# Reshaping a minibinder against a DUF1036 protein

The starting design is a 67-residue minibinder that rests a long loop, a strand and two helices against its target, a DUF1036 domain-containing protein. All structures and binding effects here are model predictions, so experiments might tell a different story.

Target sequence: MGSAAQAKFAVCNQTFDVVNVALGQFERGAFETNGWWTIGPNQCANVIDTPLTARYIYVFAQDVFGREILTGSVSMCVAPDRFTIREETQCLTRGYLEARFHEVDTLRTERWTLFLYPPP

Starting binder: RRLFLGGRAYDFDPDAFSARPLTVGGETFTPEEARRATIELFERLPREPFTREEQRALSLELLRRAR

Predicted starting complex, target first:
Amino acid sequence: MGSAAQAKFAVCNQTFDVVNVALGQFERGAFETNGWWTIGPNQCANVIDTPLTARYIYVFAQDVFGREILTGSVSMCVAPDRFTIREETQCLTRGYLEARFHEVDTLRTERWTLFLYPPP
Amino acid sequence: RRLFLGGRAYDFDPDAFSARPLTVGGETFTPEEARRATIELFERLPREPFTREEQRALSLELLRRAR
């Protein structure tokens, strides 16, 4: 519970597909997106290893065949390969892609586990 | 260990299995069944890409066999 190595934001893949996950956070005055975490079937990954400082964390997930596993209403930037992207606007003009992120309300807790389920 | 599914490489961690039941195709499997099926899936995965439908069919076969 108090271990520095214990994940503070974990994502568990409750599907039998390989899922790619992108993360969005508000840091130092702007949104920043990072990707990708590739999570195998029935596996969990430690996405954030430090105590959570933001109440809201944004998550986009899709399987390796392009099916959306977790989406929402907040558009932010992603890219096909590994990325770190500052700011959430002008994605296409900056050469990025857009994805609709799901907003996770951590309720200001220091740790959270997000479970990804098969879409309906 | 690096494994491939759908042409995408990822790391397999035997200590990172979910403790929750897995639901696939409307069927629910226990964590132990899901773990066994996941291991077998990785051992049987073809090296070539296949369709989502082919993967789903194989996945259900392995999950049902693990029961």
């Amino acid at each position: 519970m108090g271990s520095a190595a214990q994940a503070k934001f974990a994502v568990c893949n409750q599907t039998f597909d390989v899922v790619n996950v992108a993360l969005g956070q508000f840091e130092r005055g702007a949104f920043e997106t990072n990707g990708w975490w590739t999570i195998g079937p029935n596996q969990c990954a430690n996405v954030i290893d430090t105590p959570l400082t933001a109440r809201y964390i944004y998550v986009f997930a899709q399987d390796v065949f392009g099916r959306e596993i977790l989406t929402g209403s907040v558009s932010m930037c992603v890219a096909p390969d590994r990325f770190t992207i500052r700011e959430e606007t002008q994605c296409l003009t900056r050469g990025y892609l857009e994805a609709r992120f799901h907003e996770v309300d951590t309720l200001r807790t220091e740790r959270w586990t997000l479970f990804l389920y098969p879409p309906p | 260990r690096r494994l491939f599914l759908g042409g995408r490489a990822y790391d397999f961690d035997p200590d990172a299995f979910s403790a929750r039941p897995l639901t696939v195709g409307g069927e629910t499997f226990t964590p132990e069944e899901a773990r066994r099926a996941t291991i077998e899936l990785f051992e049987r995965l073809p090296r070539e890409p296949f369709t989502r439908e082919e993967q789903r069919a194989l996945s259900l076969e392995l999950l049902r066999r693990a029961r």

Early in the binder's long loop, Leu5 and Tyr10 lie against target Val18. Further along, binder Ala16 and Ser18 pair their backbones with target Cys44 and Asn42, and binder Arg20 reaches target Phe115 and Tyr117. The binder's Leu22, Thr38, Leu41, Ser59 and Leu63 gather around target Phe16, while its Arg52 forms a salt bridge with target Asp63.

Each candidate makes one or more swaps in the working design, meaning the best sequence so far, and is compared with it.

## The long loop and the helices beside it

Which way does predicted affinity move with L5F? It stays put. In the binder's loop, Phe5 keeps leucine's contact with target Val18 and also reaches Val64, but binder Tyr10 loses touch with target Pro41. The larger side chain may simply trade one contact for another, and the swap is set aside.

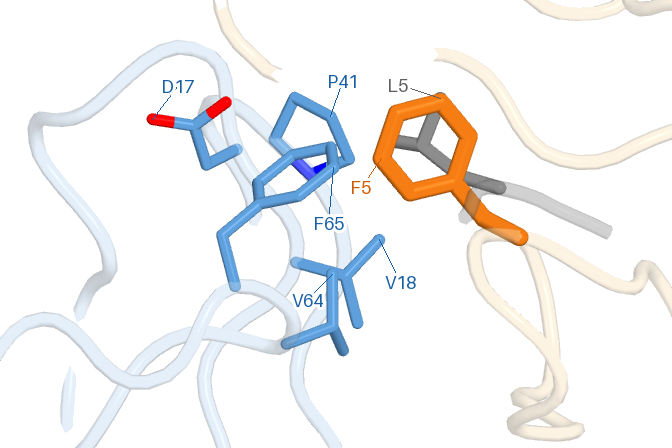
L5F near target Val18, Pro41 and Val64, with the old side chain in gray, the new one in orange and target residues in blue. In every panel, a dashed line is a polar contact in that particular model; only those that persist from model to model count as bonds in the text.

Is the combination of Y10F, A34G and T51S predicted to be beneficial, detrimental or neutral? Neutral, so it is not kept. Without the hydroxyl, the binder's ring at position 10 still covers target Val18, Thr38, Gly40 and Pro41. Binder position 34 in the first helix and position 51 in a loop only graze the target before and after, so little seems to be at stake.

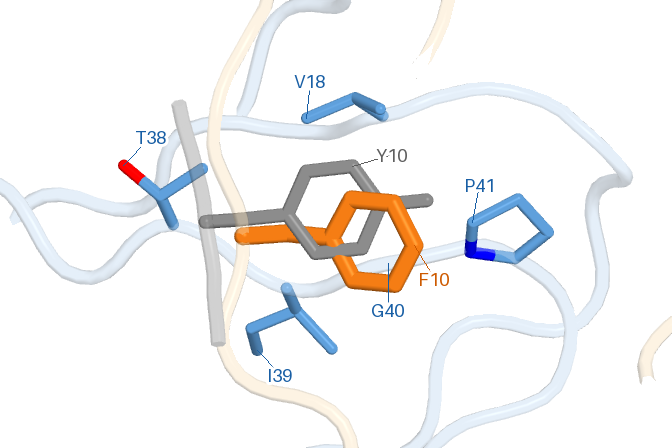
Y10F beside target Val18, Thr38, Gly40 and Pro41.

What is the likely effect of R20F? A predicted loss in binding. The binder's loop arginine lies on target Phe115 and hydrogen-bonds to Tyr117, a bond that a phenylalanine side chain cannot make. This candidate cannot be placed reliably on the target, so the cause remains uncertain. Arg20 stays.

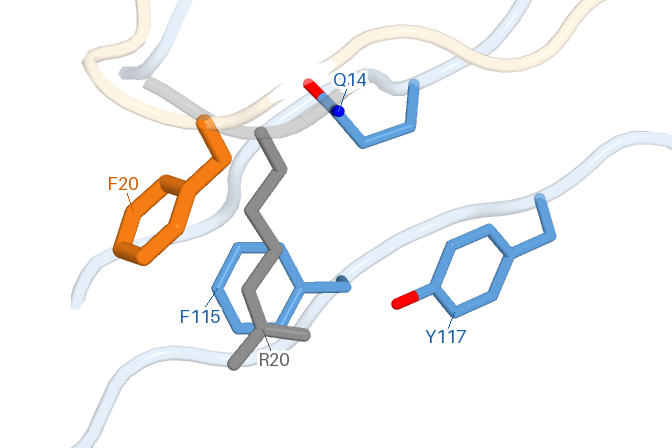
R20F with target Gln14, Phe115 and Tyr117.

Would the L41F candidate bind less well than the working design? No, it is predicted to bind about as well. From the binder's first helix, the ring keeps leucine's contact with target Phe16 and adds Val18 and Pro41. However, binder Tyr10 and Thr38 give up some packing, which may cancel the gain. Leucine is retained.

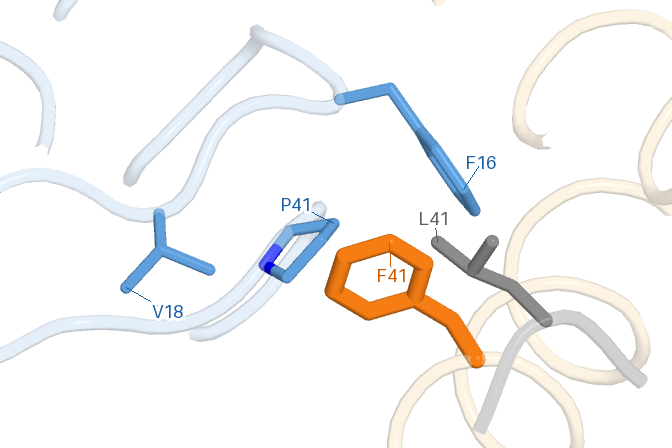
L41F among target Phe16, Val18 and Pro41.

If the R35K candidate were built, would it beat the working design? Probably not; the two are predicted to be even. Arginine and lysine are both long and positively charged, and from this spot on the first helix either one merely brushes target Asn42. The working design is unchanged.

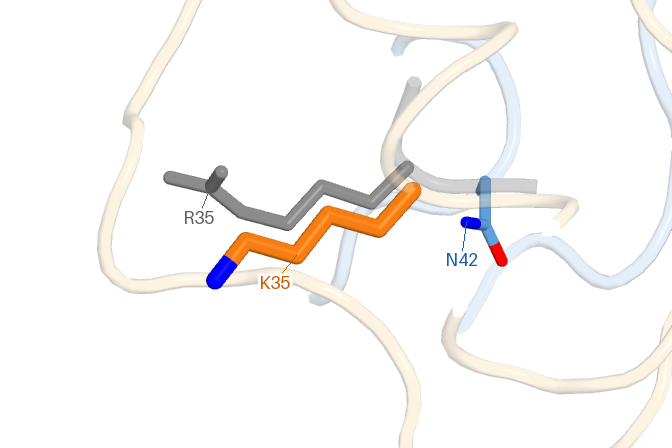
R35K next to target Asn42.

Does a candidate with L5A, Y10F and S18F hold the target more tightly? Seemingly not; its modelled grip loosens, and it is dropped. In the binder's loop, alanine offers target Val18 less surface than leucine, and Phe18 cannot reproduce serine's side-chain hydrogen bond to target Gln14. Y10F was tolerated in an earlier combination, but without a dependable structure or separate tests, no single swap can be blamed.

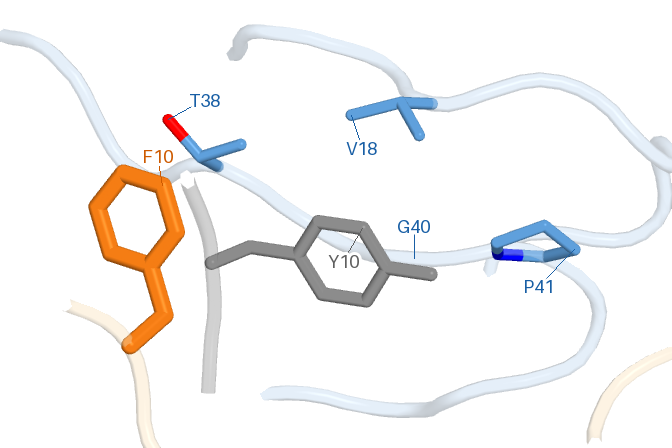
Y10F laid onto the earlier design's pose, near target Val18, Thr38, Gly40 and Pro41.

Where does computed affinity go with Y10E, F12I and R52W? Downward. The loop swaps put a charge where binder Tyr10 met target Val18 and Pro41, and remove the ring that lay against target Gln43. On the second helix, tryptophan cannot keep Arg52's salt bridge to target Asp63. Any of these could matter, but the new arrangement is too uncertain to say, and none is kept.

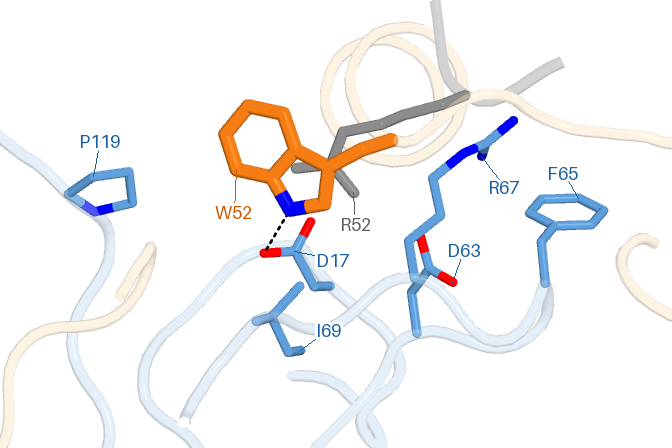
R52W near target Asp63, Phe65 and Arg67.

Should L5P be called beneficial, detrimental or neutral? Beneficial, by a large predicted margin. The binder shifts on the target, and loop position 5 leaves target Val18 to settle against Asn20, Trp36 and Asp81. Binder Leu3 and Phe4 pick up target Phe65 and Thr38, while binder Tyr10 leaves target Val18, Gly40 and Pro41.

Proline restricts the backbone and often sits well against aromatic rings. Since phenylalanine made no real difference here, loop shape probably matters more than bulk. This candidate becomes the working design.

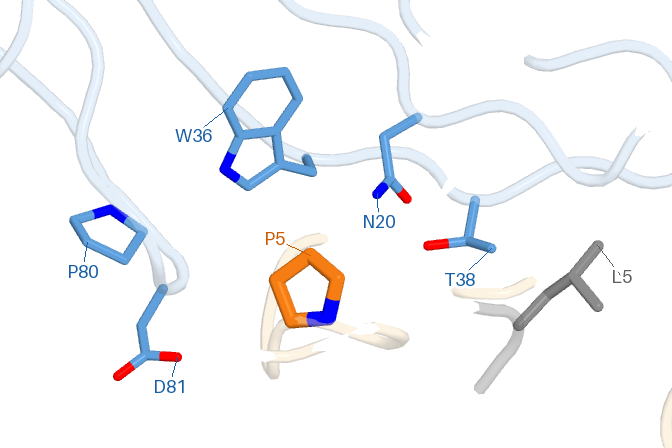
L5P with the old binder laid onto the new pose, near target Asn20, Trp36 and Asp81.

## Along the target strand around Cys44

What should we expect from F17Q? Likely a loss in predicted binding. The binder's loop residue Phe17 rests against target Asn42 and Gln43, whereas glutamine hardly engages them. Even polar residues offer surface to pack against, and a broad ring seems to cover it better than a flexible amide. The swap is discarded.

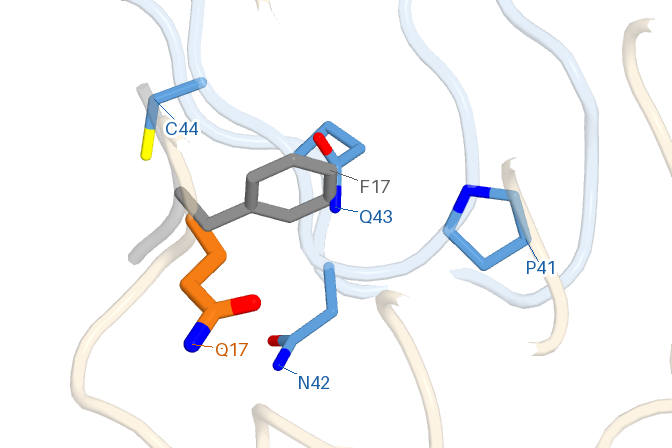
F17Q alongside target Asn42, Gln43 and Cys44.

Would R20L leave the binder holding on less well? Yes, far less well in the prediction, so arginine remains. Leucine still touches target Phe115 and adds Gln14, but the hydrogen bond to target Tyr117 and the backbone bond to Asn42 disappear. Together with R20F, this suggests that a greasy side chain is a poor fit at this loop position.

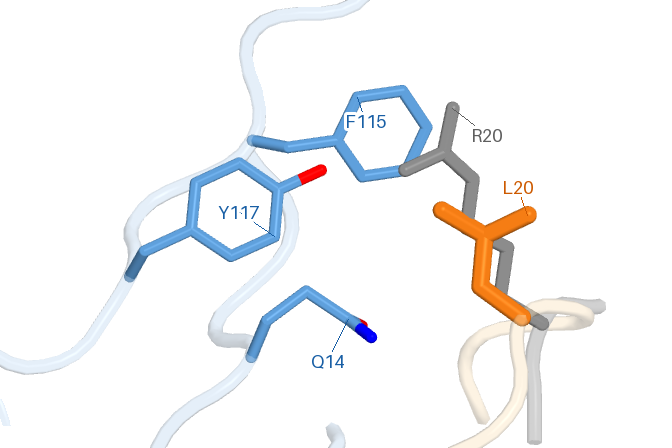
R20L beside target Gln14, Phe115 and Tyr117.

Would a binder built with F4H, F17L and A34I outdo the working design? Probably not; it is predicted to fall far short. The swaps replace the loop phenylalanines lying on target Thr38 and on Asn42 and Gln43, and enlarge a first-helix alanine that touches Asn42. Lost packing and crowding are both plausible, but no trustworthy structure separates them. All three are left behind.

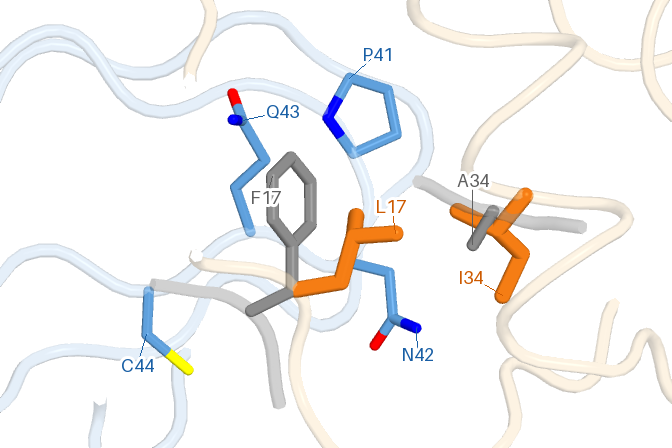
F17L and A34I near target Pro41, Asn42 and Gln43.

Do A16H, F17Y and P46Q together tighten the binder's hold? Seemingly yes, and the computed gain is large. In the binder's loop, His16 keeps alanine's backbone bond to target Cys44 and now packs against that residue too. Tyr17 preserves the ring contact with target Asn42 and Gln43, while position 46 in the first helix has no lasting target contact in either form. Farther away, binder Tyr10 gains target Asn34 and Gly35. This comparison cannot divide the credit, and all three swaps enter the working design.

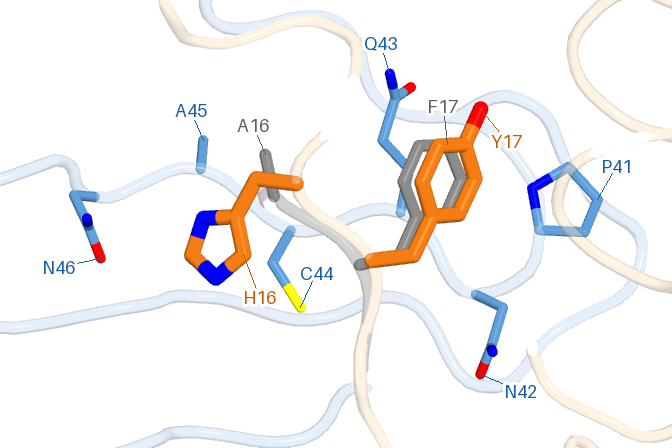
F17Y and A16H along target Asn42, Gln43, Cys44 and Ala45.

In which direction does the reversal H16A move predicted affinity? Sharply downward. The backbone bond to target Cys44 survives, but the packing there goes, and binder Tyr10 loses its packing on target Asn34 and its bond to the backbone of Phe83. This isolates His16 as important in the current sequence, perhaps because it helps seat the whole loop. Histidine stays.

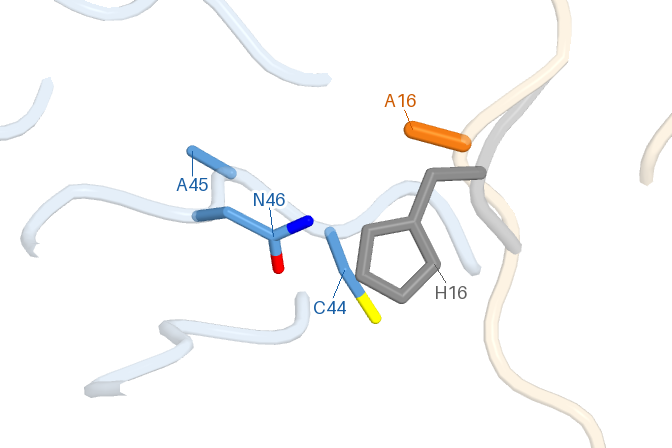
H16A beside target Cys44, Ala45 and Asn46.

Are Y10F, H16A and S18D together helpful, harmful or neutral? Very harmful to predicted binding, and they are rejected. Binder Tyr10 by now hydrogen-bonds to target Asn34, Thr84 and the Phe83 backbone; phenylalanine loses those bonds and lies against target Asn20. Binder positions 16 and 18 also lose their backbone pairing with target Cys44 and Asn42. H16A is costly on its own, so the share of the other two swaps is unknown.

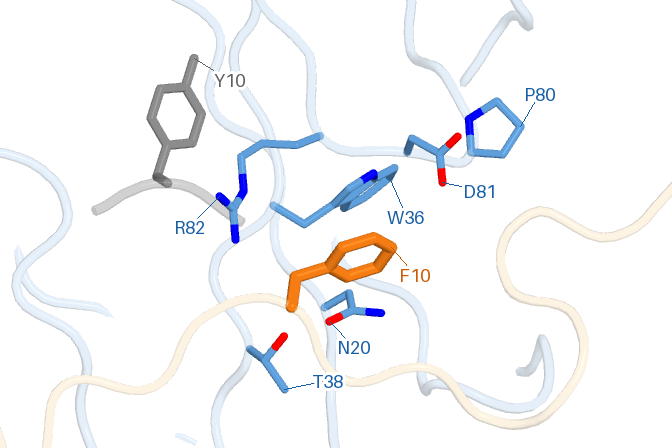
Y10F with the old binder laid onto the new pose, near target Asn20, Trp36 and Arg82.

## The target's Phe16 patch and the neighboring binder loop

What is L63M likely to do? Make no real change to predicted binding. On the binder's second helix, leucine touches target Phe16, while the more flexible methionine touches Pro41. Binder Leu22 and Phe29 take up contact with Phe16, so the hydrophobic packing appears just to be redistributed. The swap is not adopted.

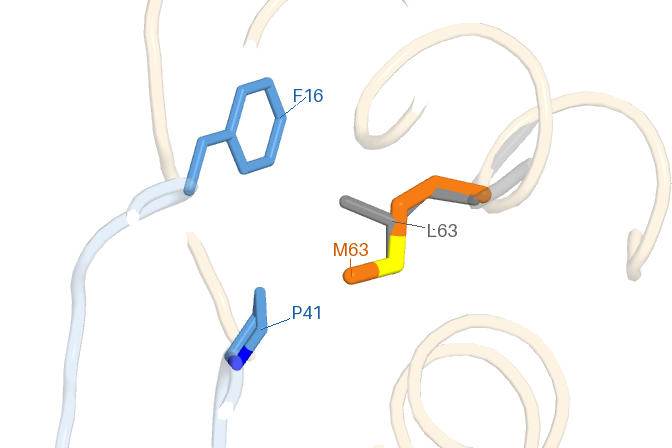
L63M near target Phe16 and Pro41.

Would the R20S candidate be a weaker binder than the working design? No, it is computed to be about equal, though it is not carried forward. Serine only skims target Gln14, Asn42 and Phe115 and lacks arginine's bond to Tyr117. That bond therefore looks dispensable in this design. The earlier losses at position 20 may reflect hydrophobic bulk, although those swaps were made in different sequences.

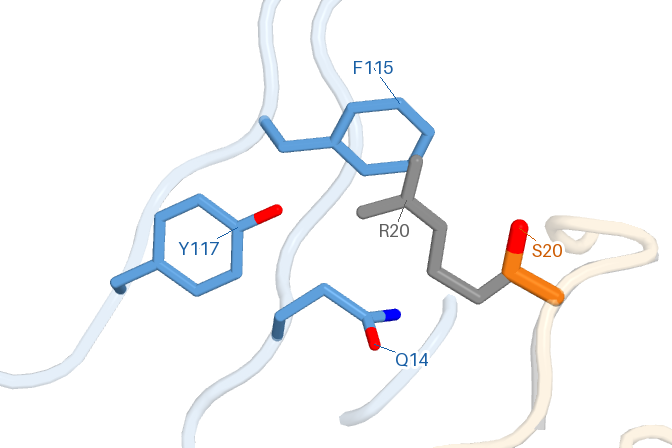
R20S with target Gln14, Phe115 and Tyr117.

Suppose the P14L candidate were made: would it come out ahead? Probably not; its predicted binding falls short. The backbone of binder Pro14 hydrogen-bonds to target Gln43, which Leu14 scarcely reaches, and binder Tyr10 slips off target Asn34 and Gly35. Proline's stiffness may hold the loop in a shape that supports both sites, and it stays.

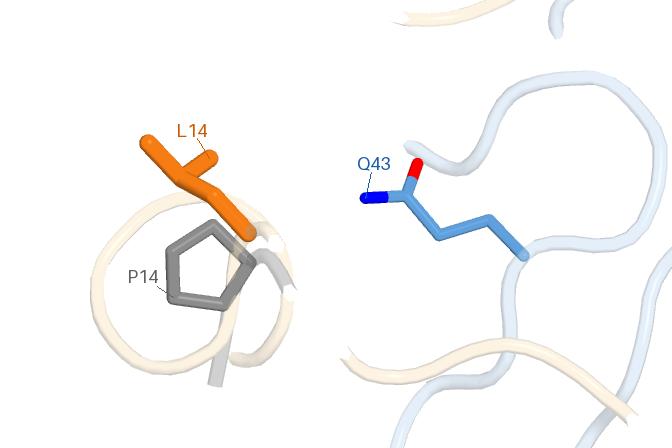
P14L next to target Gln43.

Does S59F give a firmer grip on the target? Seemingly yes; predicted binding improves. On the binder's second helix, serine touches target Phe16 and hydrogen-bonds to its backbone. Phenylalanine gives up that bond but spans both Phe16 and Pro41, and covering this nonpolar patch plausibly outweighs the loss. Binder Arg8 also gains a salt bridge to target Asp81. The swap joins the working design.

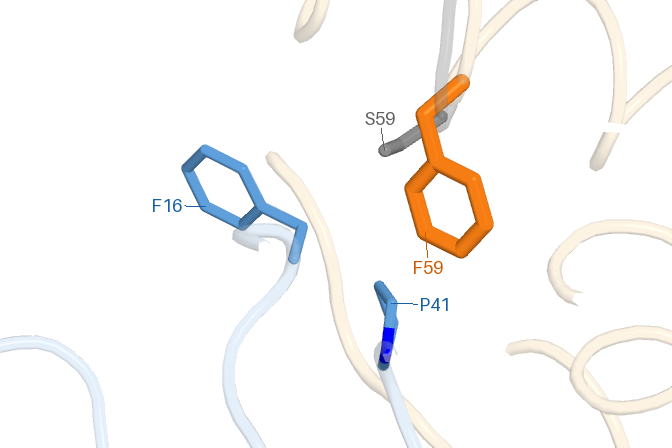
S59F beside target Phe16 and Pro41.

## The whole interface

The best design overall carries L5P, A16H, F17Y, P46Q and S59F. It is predicted to bind far better than the starting design, and its interface is modelled with confidence.

Final binder: RRLFPGGRAYDFDPDHYSARPLTVGGETFTPEEARRATIELFERLQREPFTREEQRALFLELLRRAR

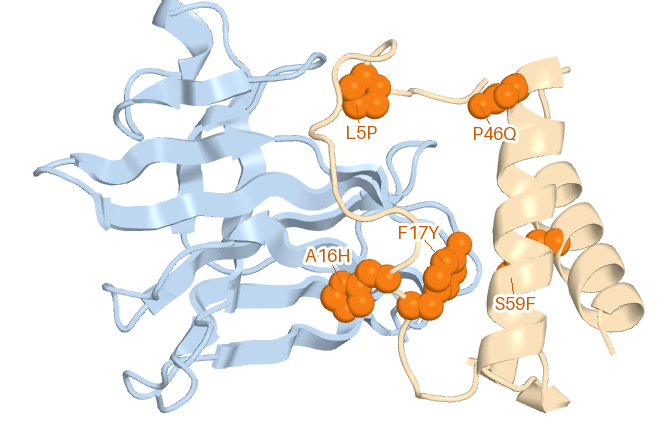
The final complex, with the target in pale blue, the binder in pale orange and side chains that differ from the start as orange spheres.

The predictions favor a binder whose long loop has a well-defined shape. That means proline at position 5 against target Trp36, proline at 14 near target Gln43, and histidine at 16 against target Cys44. They also favor an aromatic ring at 17 over target Asn42 and Gln43, and another at 59 across target Phe16 and Pro41.

Other binder residues carry much of the modelled interface but were never swapped alone. Tyr10 hydrogen-bonds to target Asn34 and Thr84, Phe12 lies across target Trp37 and Ile39, Ser18 bonds to target Gln14 and Asn42, and Arg52 pairs with target Asp63. Keeping their chemistry is the cautious choice.

On the binder, the predictions argue against leucine at 14, alanine at 16, glutamine at 17 and large hydrophobic residues at 20, where either arginine or serine serves. Extra bulk that merely displaces a neighbor's contacts, as at 41, appears to buy nothing. The favored side chains add packing while leaving the loop's backbone paired with the target strand.